# Recognition of an ArsR family regulator by an antibody Fv

The target was an ArsR family transcriptional regulator from Euryarchaeota.

Target sequence: MYQRILKLLENEESPLSAETISEKTKESLMKTKSLLLRLQEEGKVESTKKDDIIVWQIKKKDDVEKKFEKMGR

Starting Fv, numbered sequentially along VH and along VL: VH: EVQLVESGGGLVQPGRSLRLSCTASGFTFSDALMSWVRQAPGKGLEWVAEIEQDFDDVHTEYAESVKGRFTISRDDSKSIVYLQMNSLRTEDTALYYCTRTTDTLDERLIIFSDYMDVWGKGTTVTVSS VL: DIQMTQSPSSVSASVGDRVTITCRASQSILSLVNWYQQKPGKAPKLLIYAASSLQSGVPSRFSGSGSGTDFTLTISSLQPEDFASYFCQQDYSKPWTFGGGTKVEME

Modelled complex:
Amino acid sequence: MYQRILKLLENEESPLSAETISEKTKESLMKTKSLLLRLQEEGKVESTKKDDIIVWQIKKKDDVEKKFEKMGR
Amino acid sequence: EVQLVESGGGLVQPGRSLRLSCTASGFTFSDALMSWVRQAPGKGLEWVAEIEQDFDDVHTEYAESVKGRFTISRDDSKSIVYLQMNSLRTEDTALYYCTRTTDTLDERLIIFSDYMDVWGKGTTVTVSS
Amino acid sequence: DIQMTQSPSSVSASVGDRVTITCRASQSILSLVNWYQQKPGKAPKLLIYAASSLQSGVPSRFSGSGSGTDFTLTISSLQPEDFASYFCQQDYSKPWTFGGGTKVEME
Repeated sequence: MYQRILKLLENEESPLSAETISEKTKESLMKTKSLLLRLQEEGKVESTKKDDIIVWQIKKKDDVEKKFEKMGR
Repeated sequence: EVQLVESGGGLVQPGRSLRLSCTASGFTFSDALMSWVRQAPGKGLEWVAEIEQDFDDVHTEYAESVKGRFTISRDDSKSIVYLQMNSLRTEDTALYYCTRTTDTLDERLIIFSDYMDVWGKGTTVTVSS
Repeated sequence: DIQMTQSPSSVSASVGDRVTITCRASQSILSLVNWYQQKPGKAPKLLIYAASSLQSGVPSRFSGSGSGTDFTLTISSLQPEDFASYFCQQDYSKPWTFGGGTKVEME
């Protein structure tokens, strides 16, 4: 179930709303929102606000990780 | 060599209970979406219930005709799916198949497609006075 | 619930015939239709998923088409082993629902 969300978001280049994720994974919206929150707590996805809509995407390396990569080179 | 083998069918009176078992082999059972589908004599197919692992929880879904009477469950250590059927009615008379559902992300539609790619031979349940 | 209306309910055909079976959904379901074959006394066998994708090991004489509400299974040249019943099934939304079936029998 949550693996479908991850696979979908990895396949998509643009962040998706919970409603779109629900539609494309064929899961209920309530379950989709619950799974997205758990995935965010686990650091696998992140949410942002775009045009008053919350959208979700795979979490990218944070700025601290990027800084260490640049410095440690 | 993927196999699903159902058992536990029989003849029972209306209002009684019966438990079906489905033993799975040849694939990773813990990752699988498992379902029951039934076929009344000389009739079409009806999806009954499904069960899937979801994080630490188990996801189940039921057809409206069996909701509240039937319970699907799984034992991952034994690779078995169960269907507990309570308050049986004559209209529950059918051949009950265990199935595995596989999915794929359809690249054209960007939506998941689900299909039952493995079926057991079925076990017969007859509910008669 | 999405109703799948399958036609014809039966067809008499000979080996070598082209057989066409149709299925209509009560609402648009994109291309989310599967087709199964069932021989007497046997379990169903998946033939086609996502309207047109052929399952591994299924002969190329089987094909599927359609999108939206209207779907077709075609057997381009019927073989003796193809005398069976055929079922469409939608996987757009739960509950998953099947068509009533089409029995393909020897003329």

All structures and binding outcomes described here are computed predictions, with no experimental measurements behind them.

## The VH loops and the target's basic side chains

The first mutant changed VH Ile111 to Met and VH Phe112 to Pro in CDR-H3. The isoleucine had rested against target Lys24 and Lys26, while the phenylalanine lay against target Arg4, Lys7 and Thr25 and hydrogen-bonded through its backbone to Lys24 and Lys26. The pair was predicted to impair binding severely. No reliable pose emerged, plausibly because proline lacks both the aromatic ring and a backbone amide hydrogen. The starting Fv remained the working design.

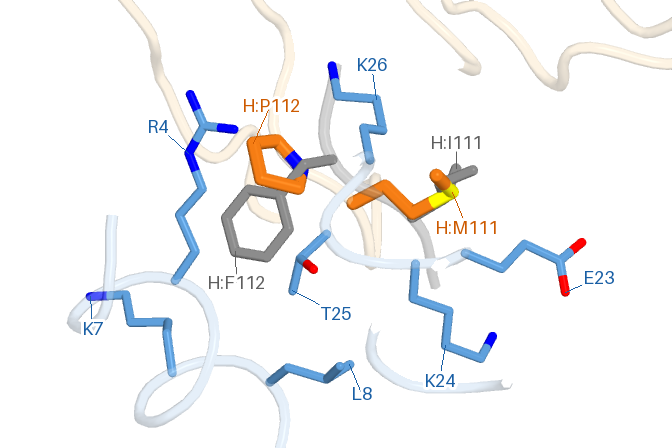
VH Phe112 to Pro and Ile111 to Met near target Arg4, Lys7 and Lys24 to Lys26, with old side chains gray, new ones orange and target residues blue. Throughout, dashed lines are the polar contacts of just the one model drawn; some don't hold up in repeat predictions, and the text doesn't count them.

Next, VH Phe55 to Pro was combined with VH Asp114 to Phe and VL Ser53 to Asn. In CDR-H2, Phe55 had nestled among target Tyr2, Leu35, Arg38 and Leu39; Asp114 formed salt bridges with target Arg4 and Lys26, and Ser53 made no stable contact. A large predicted loss followed. The complex could not be modelled confidently, but removing both a hydrophobic anchor and a charge partner was a likely cause.

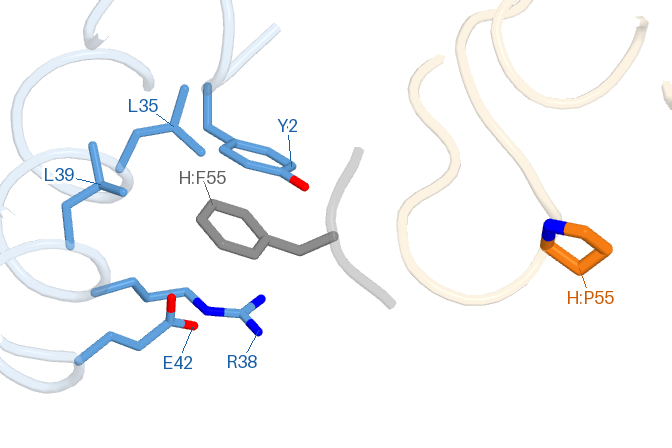
VH Phe55 to Pro, superimposed on the earlier pose, beside target Tyr2, Leu35, Arg38 and Leu39.

Another mutant carried VH Asp57 to Gln, Asp103 to Leu and Leu105 to Tyr. Asp57 had grazed target Arg38, Asp103 paired with target Arg4, and Leu105 lay along target Lys7, Leu8 and Asn11. It was predicted to bind worse. Leu103 still touched Arg4 but could not balance its charge, Tyr105 missed Leu8, and the bonds from the VH backbone to target Lys24 disappeared. These losses apparently outweighed new CDR-H2 contacts.

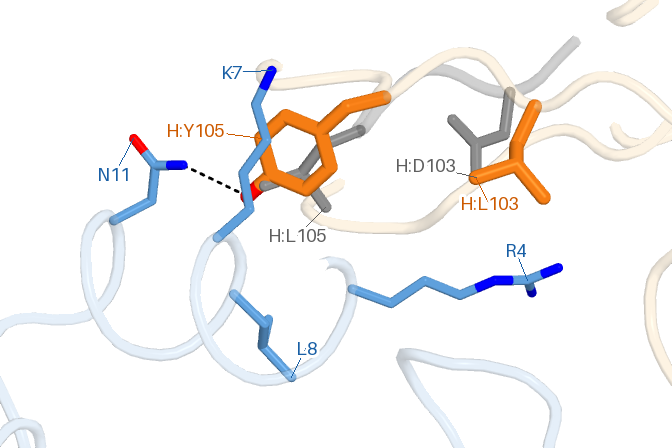
VH Leu105 to Tyr and Asp103 to Leu beside target Arg4, Lys7, Leu8 and Asn11.

VH Asp54 to Lys came with VL Tyr92 to Trp. The aspartate had touched target Met1 and formed a salt bridge with target Lys31; the tyrosine only brushed target Lys26. The combination was computed to be strongly unfavorable and yielded no dependable pose. Placing a positive charge opposite Lys31 probably turned attraction into repulsion.

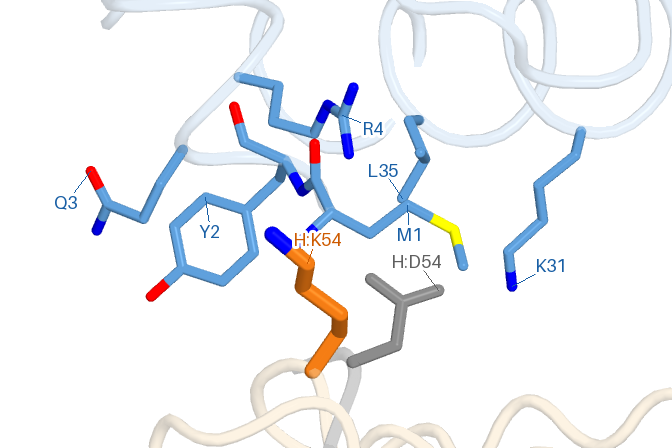
VH Asp54 to Lys, overlaid on the earlier pose, near target Met1, Lys31 and Leu35.

VH Asp57 to Ser, Asp103 to Glu and Ile111 to Phe altered, respectively, a glancing contact with target Arg38, a salt bridge to target Arg4 and packing against target Lys24 and Lys26. Together they were expected to reduce affinity. The binding geometry was too uncertain to show why.

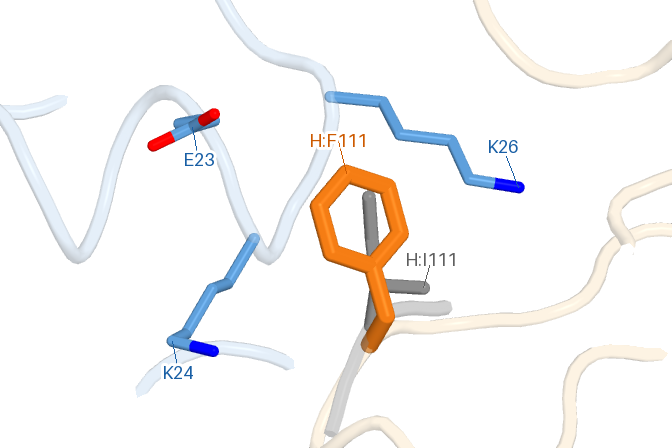
VH Ile111 to Phe beside target Glu23, Lys24 and Lys26.

The next substitutions were VH Asp54 to Glu, Ile110 to Lys and Ile111 to Thr. Asp54 had engaged target Met1 and Lys31, and both isoleucines leaned on target Lys24, with Ile110 also bonding to it through the backbone. This mutant was predicted to bind better and became the working design. Glu54 kept the salt bridge and also reached target Leu35, Lys110 retained only the backbone bond, and Thr111 hydrogen-bonded to the Lys24 backbone. The longer acid and the added hydroxyl may both have helped, though neither was tested alone.

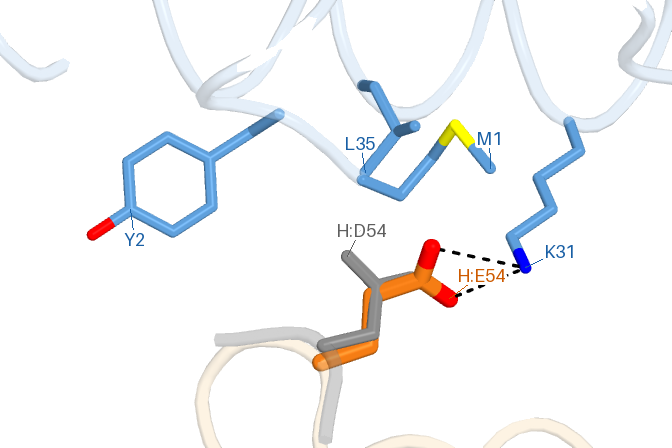
VH Asp54 to Glu among target Met1, Tyr2, Lys31 and Leu35.

## The Leu35 patch and the Lys26 loop

VH Phe55 to Gly was paired with the reversion of VH Thr111 to Ile. The ring had covered the target's helical patch around Leu35, and the threonine had bonded to the target backbone at Lys24. The predicted loss was large. Ile111 regained target Lys26, but Gly55 made no lasting contact, and VH Glu52 and Glu54 lost contacts too. The ring thus seemed to help seat its whole loop.

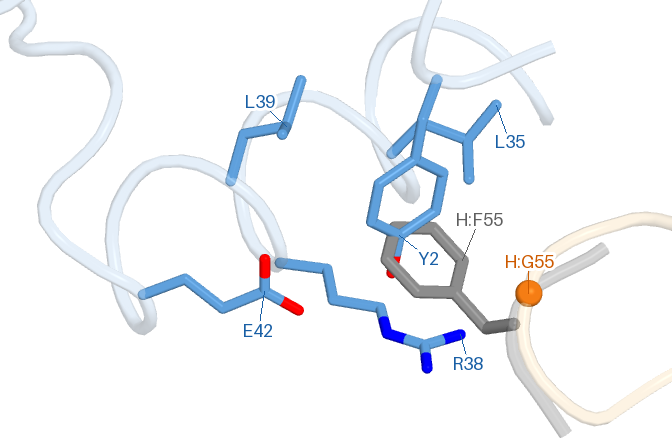
VH Phe55 to Gly facing target Tyr2, Leu35, Arg38 and Leu39.

A further mutant introduced VH Leu105 to Phe, VH Asp114 to Tyr and VL Leu32 to Lys. Leu105 had met target Leu8 and Asn11, Asp114 bridged target Arg4 and Lys26, and Leu32 skimmed that same lysine. The set was computed to be unfavorable. Phe105 added target Lys7, but Tyr114 offered hydrogen bonds and packing in place of salt bridges, Lys32 found no partner, and VH Phe112 lost its backbone bonds. A neutral ring was probably a poor replacement for an acid between basic residues.

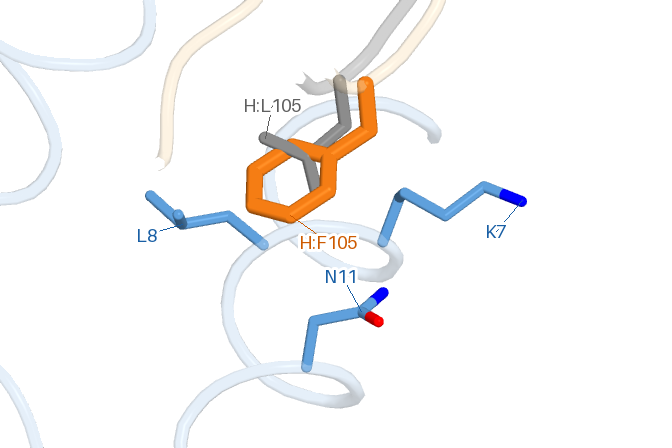
VH Leu105 to Phe against target Lys7, Leu8 and Asn11.

In CDR-L3, VL Asp91 to Phe accompanied VL Tyr92 to Trp. Asp91 had held target Lys26 by a salt bridge and a backbone hydrogen bond, whereas Tyr92 scarcely reached it. Affinity was expected to fall sharply. Phe91 kept only the backbone bond, Trp92 stayed peripheral, and CDR-H3 loosened at target Lys24. The missing negative charge was the likeliest explanation.

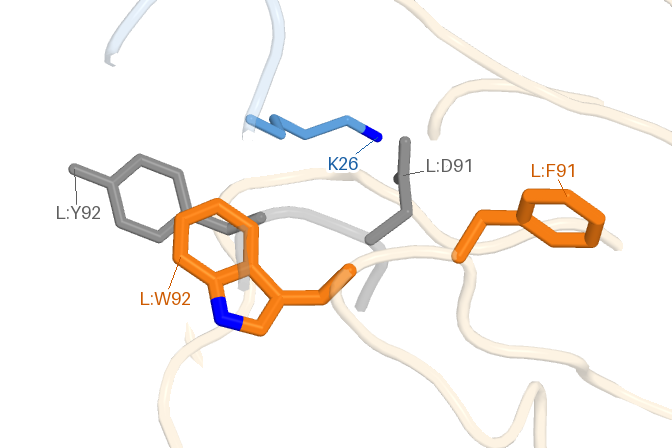
VL Asp91 to Phe and Tyr92 to Trp around target Lys26.

VH Phe112 to Arg and VL Asp91 to Ala replaced the ring lying against target Arg4, Lys7 and Thr25 and an acid paired with target Lys26. The mutant was predicted to bind far worse, and its placement was unresolved. Adding a cation while removing an anion would be expected to suit this basic surface poorly.

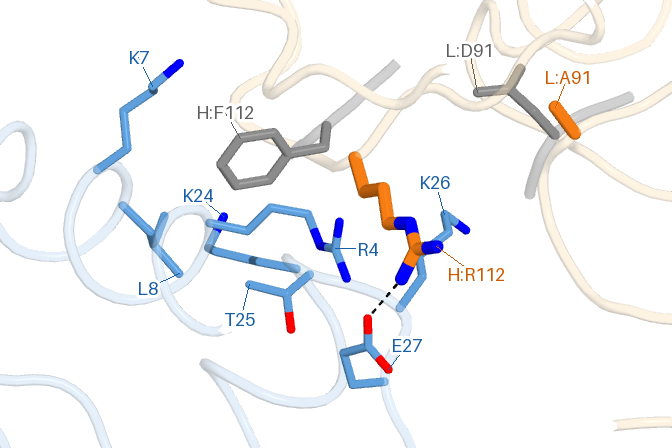
VH Phe112 to Arg and VL Asp91 to Ala near target Arg4, Lys7, Thr25 and Lys26.

In CDR-H2, VH Glu54 to Lys was joined by VH Phe55 to Tyr. The glutamate had paired with target Lys31, and both residues touched target Leu35. The result was a predicted loss. Neither new residue held a steady contact, although VH Asp57 gained a salt bridge to target Arg38. Charge reversal, the cost of burying a hydroxyl, or both could have been responsible.

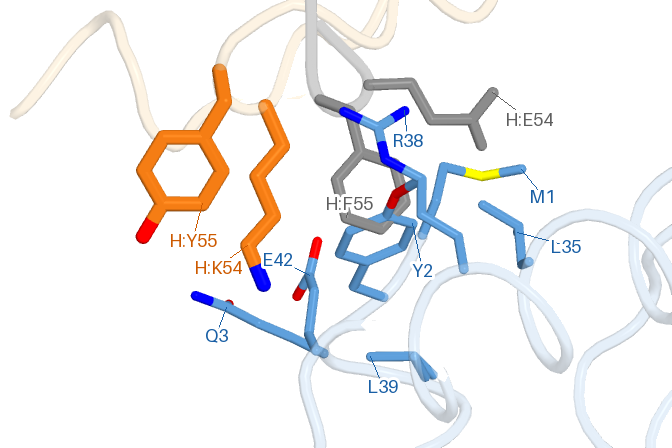
VH Phe55 to Tyr and Glu54 to Lys near target Met1, Tyr2, Leu35 and Arg38.

## CDR-H3 and CDR-L3, from Asn11 to Lys26

VH Leu105 to Tyr was then made with VL Lys94 to Arg. The leucine had contacted target Leu8 and Asn11, while the lysine had no regular partner. The pair was predicted to improve binding, and both substitutions entered the working design. Tyr105 spanned target Lys7, Leu8 and Asn11, and Arg94 hydrogen-bonded to the backbone of target Lys26, although some contacts with target Arg4 and Lys24 lapsed. Broader coverage of the helix and the new bond may each have contributed. Tyr105 had earlier appeared in a mutant predicted to bind worse, so the accompanying substitutions evidently mattered.

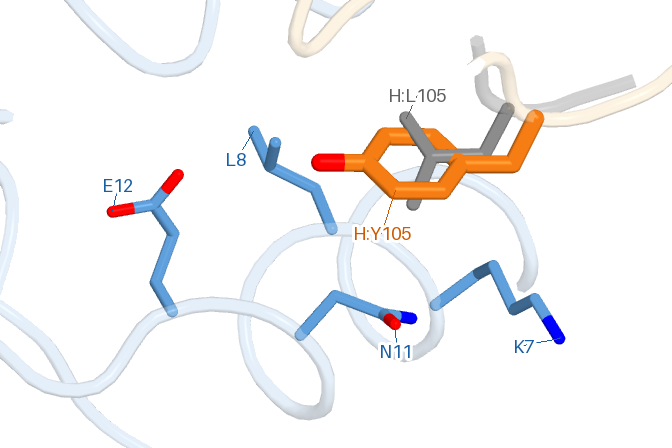
VH Leu105 to Tyr alongside target Lys7, Leu8, Asn11 and Glu12.

On this background, VH Phe112 to Arg was combined with VL Arg94 to Asn. Phe112 had still rested on target Arg4, Lys7 and Thr25, and both residues bonded to target Lys26. The change was computed to be highly unfavorable. With no credible pose to inspect, repulsion of Arg112 by the basic surface remained an inference.

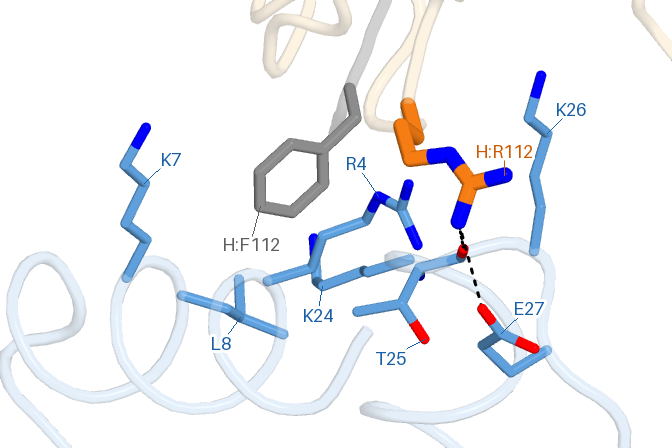
VH Phe112 to Arg among target Arg4, Lys7, Thr25 and Lys26.

VH Glu107 to Pro, VH Thr111 to Ile and VL Asp91 to Ser came together. Glu107 had lightly touched target Asn11, Thr111 bonded to the backbone of target Lys24, and Asp91 paired with target Lys26. They were expected to reduce affinity greatly. Pro107 was disengaged, Ile111 only grazed the lysines, and Ser91 kept just its backbone bond. New packing by VH Lys110 apparently could not offset the lost polar interactions.

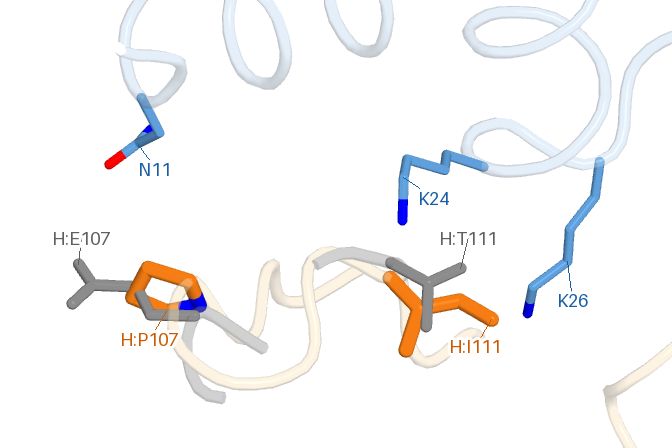
VH Thr111 to Ile and Glu107 to Pro near target Asn11, Lys24 and Lys26.

## The helical surfaces around Arg38 and Arg4

VH Phe55 to Asp and Tyr105 to Ile exchanged the rings covering the target's Leu35 and Leu8 patches, respectively. A large loss was predicted. Ile105 kept the same partners, but Asp55 disengaged, and target Arg38 switched its salt bridge from VH Asp56 to Asp57. This pointed to position 55, where a carboxylate would fit poorly against leucines despite the nearby arginine.

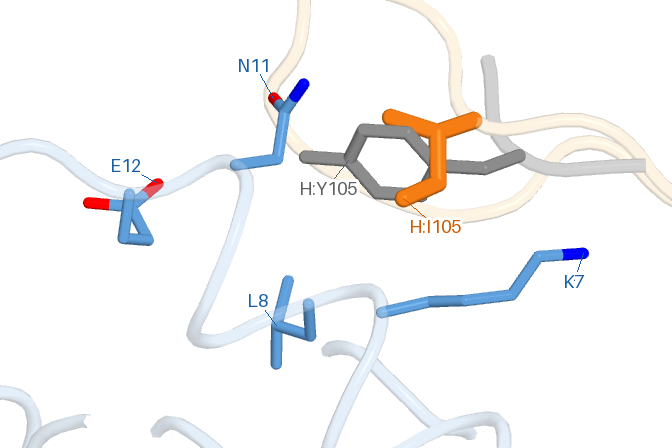
VH Tyr105 to Ile beside target Lys7, Leu8, Asn11 and Glu12.

VH Glu52 to Ser was tried with VH Phe55 to Leu. Glu52 had touched target Met1 while lying near the like charge of target Glu27, and Phe55 occupied the Leu35 patch. Binding was predicted to be much worse. Ser52 lost contact, Leu55 only just reached Leu35, and the salt bridge from VH Asp56 to target Arg38 broke. Any relief of repulsion seemed insufficient, and a smaller hydrophobic group appeared unable to replace the ring.

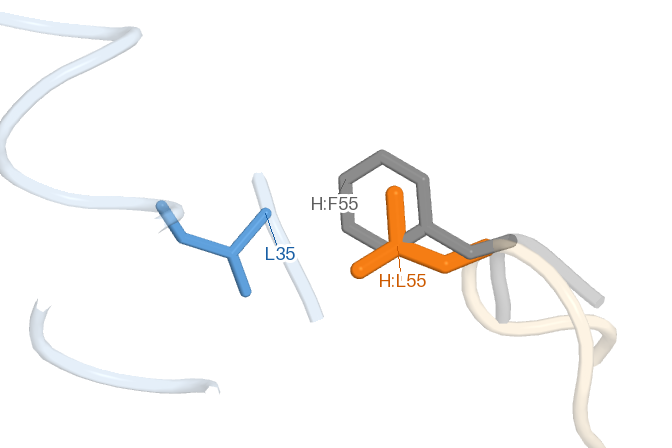
VH Phe55 to Leu near target Leu35, with the earlier binder superimposed on the new pose.

VH Phe55 to Gln and Asp103 to Glu changed the same ring and an acid paired with target Arg4. These substitutions were predicted to impair binding markedly. The pose shifted: Glu103 preserved the salt bridge, but Gln55 retained only target Tyr2, and VH Asp56 parted from target Arg38. Lost aromatic packing was again the more likely cause.

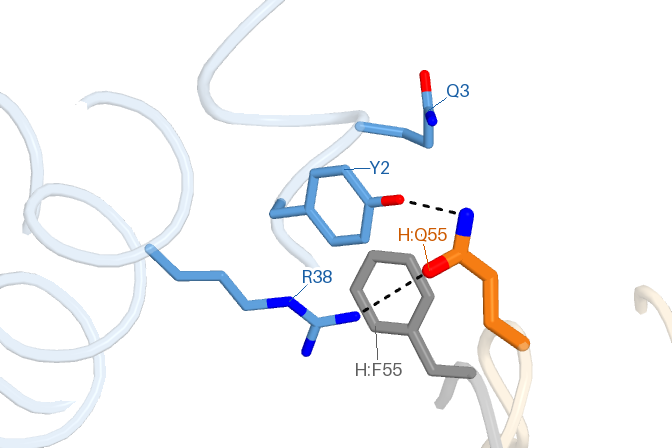
VH Phe55 to Gln near target Tyr2, Gln3 and Arg38, with the earlier binder overlaid on the new pose.

VH Asp103 to Thr was combined with VL Leu32 to Val and VL Tyr92 to Ser. The aspartate had formed a salt bridge with target Arg4, and both VL residues sat at the fringe of target Lys26. The outcome was a large predicted loss. Thr103 hydrogen-bonded to Arg4, Val32 lost contact, and Ser92 stayed marginal. A neutral hydrogen bond probably could not replace the ion pair, although the smaller VL side chains may also have mattered.

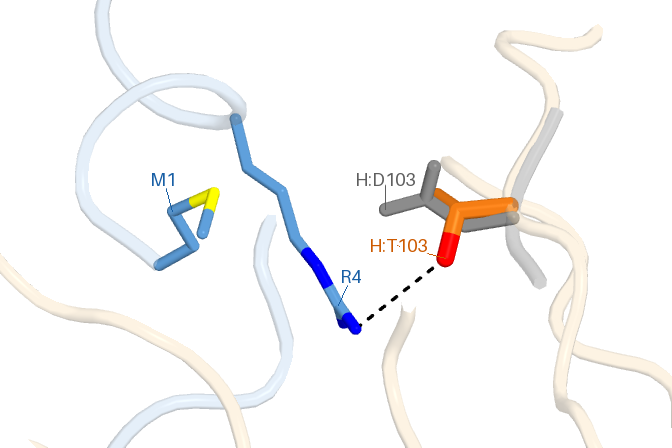
VH Asp103 to Thr beside target Met1 and Arg4.

## The interface as a whole

The best design carried VH Asp54 to Glu, Leu105 to Tyr, Ile110 to Lys and Ile111 to Thr, together with VL Lys94 to Arg. It was predicted to bind far better than the starting Fv, and its interface was modelled with moderate confidence.

Final sequence: VH: EVQLVESGGGLVQPGRSLRLSCTASGFTFSDALMSWVRQAPGKGLEWVAEIEQEFDDVHTEYAESVKGRFTISRDDSKSIVYLQMNSLRTEDTALYYCTRTTDTYDERLKTFSDYMDVWGKGTTVTVSS VL: DIQMTQSPSSVSASVGDRVTITCRASQSILSLVNWYQQKPGKAPKLLIYAASSLQSGVPSRFSGSGSGTDFTLTISSLQPEDFASYFCQQDYSRPWTFGGGTKVEME

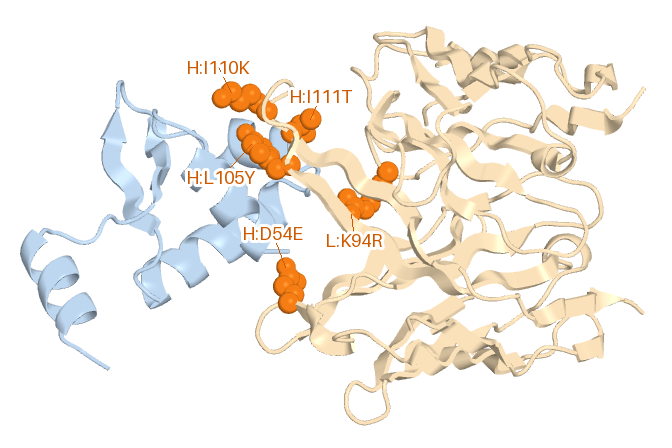
The final complex, with the target pale blue, the Fv pale orange and side chains differing from the start as orange spheres.

Because substitutions always came in groups, the preferences of individual positions were inferred. The predictions favored acids opposite the target's basic residues: VH Glu54 at Lys31, VH Asp56 at Arg38, VH Asp103 and Asp114 at Arg4, and VH Asp114 and VL Asp91 at Lys26. They also favored phenylalanine at VH 55, on the target's Leu35 patch, and at VH 112, against target Arg4, Lys7 and Thr25. Predicted gains kept these charges and rings while adding reach and hydrogen bonds, with VH Tyr105 along the target helix and VH Thr111 and VL Arg94 engaging the target backbone. The changes to avoid, by these predictions, were replacing either phenylalanine, placing a positive charge at VH 54 or 112, and neutralizing the acids facing target Arg4 and Lys26.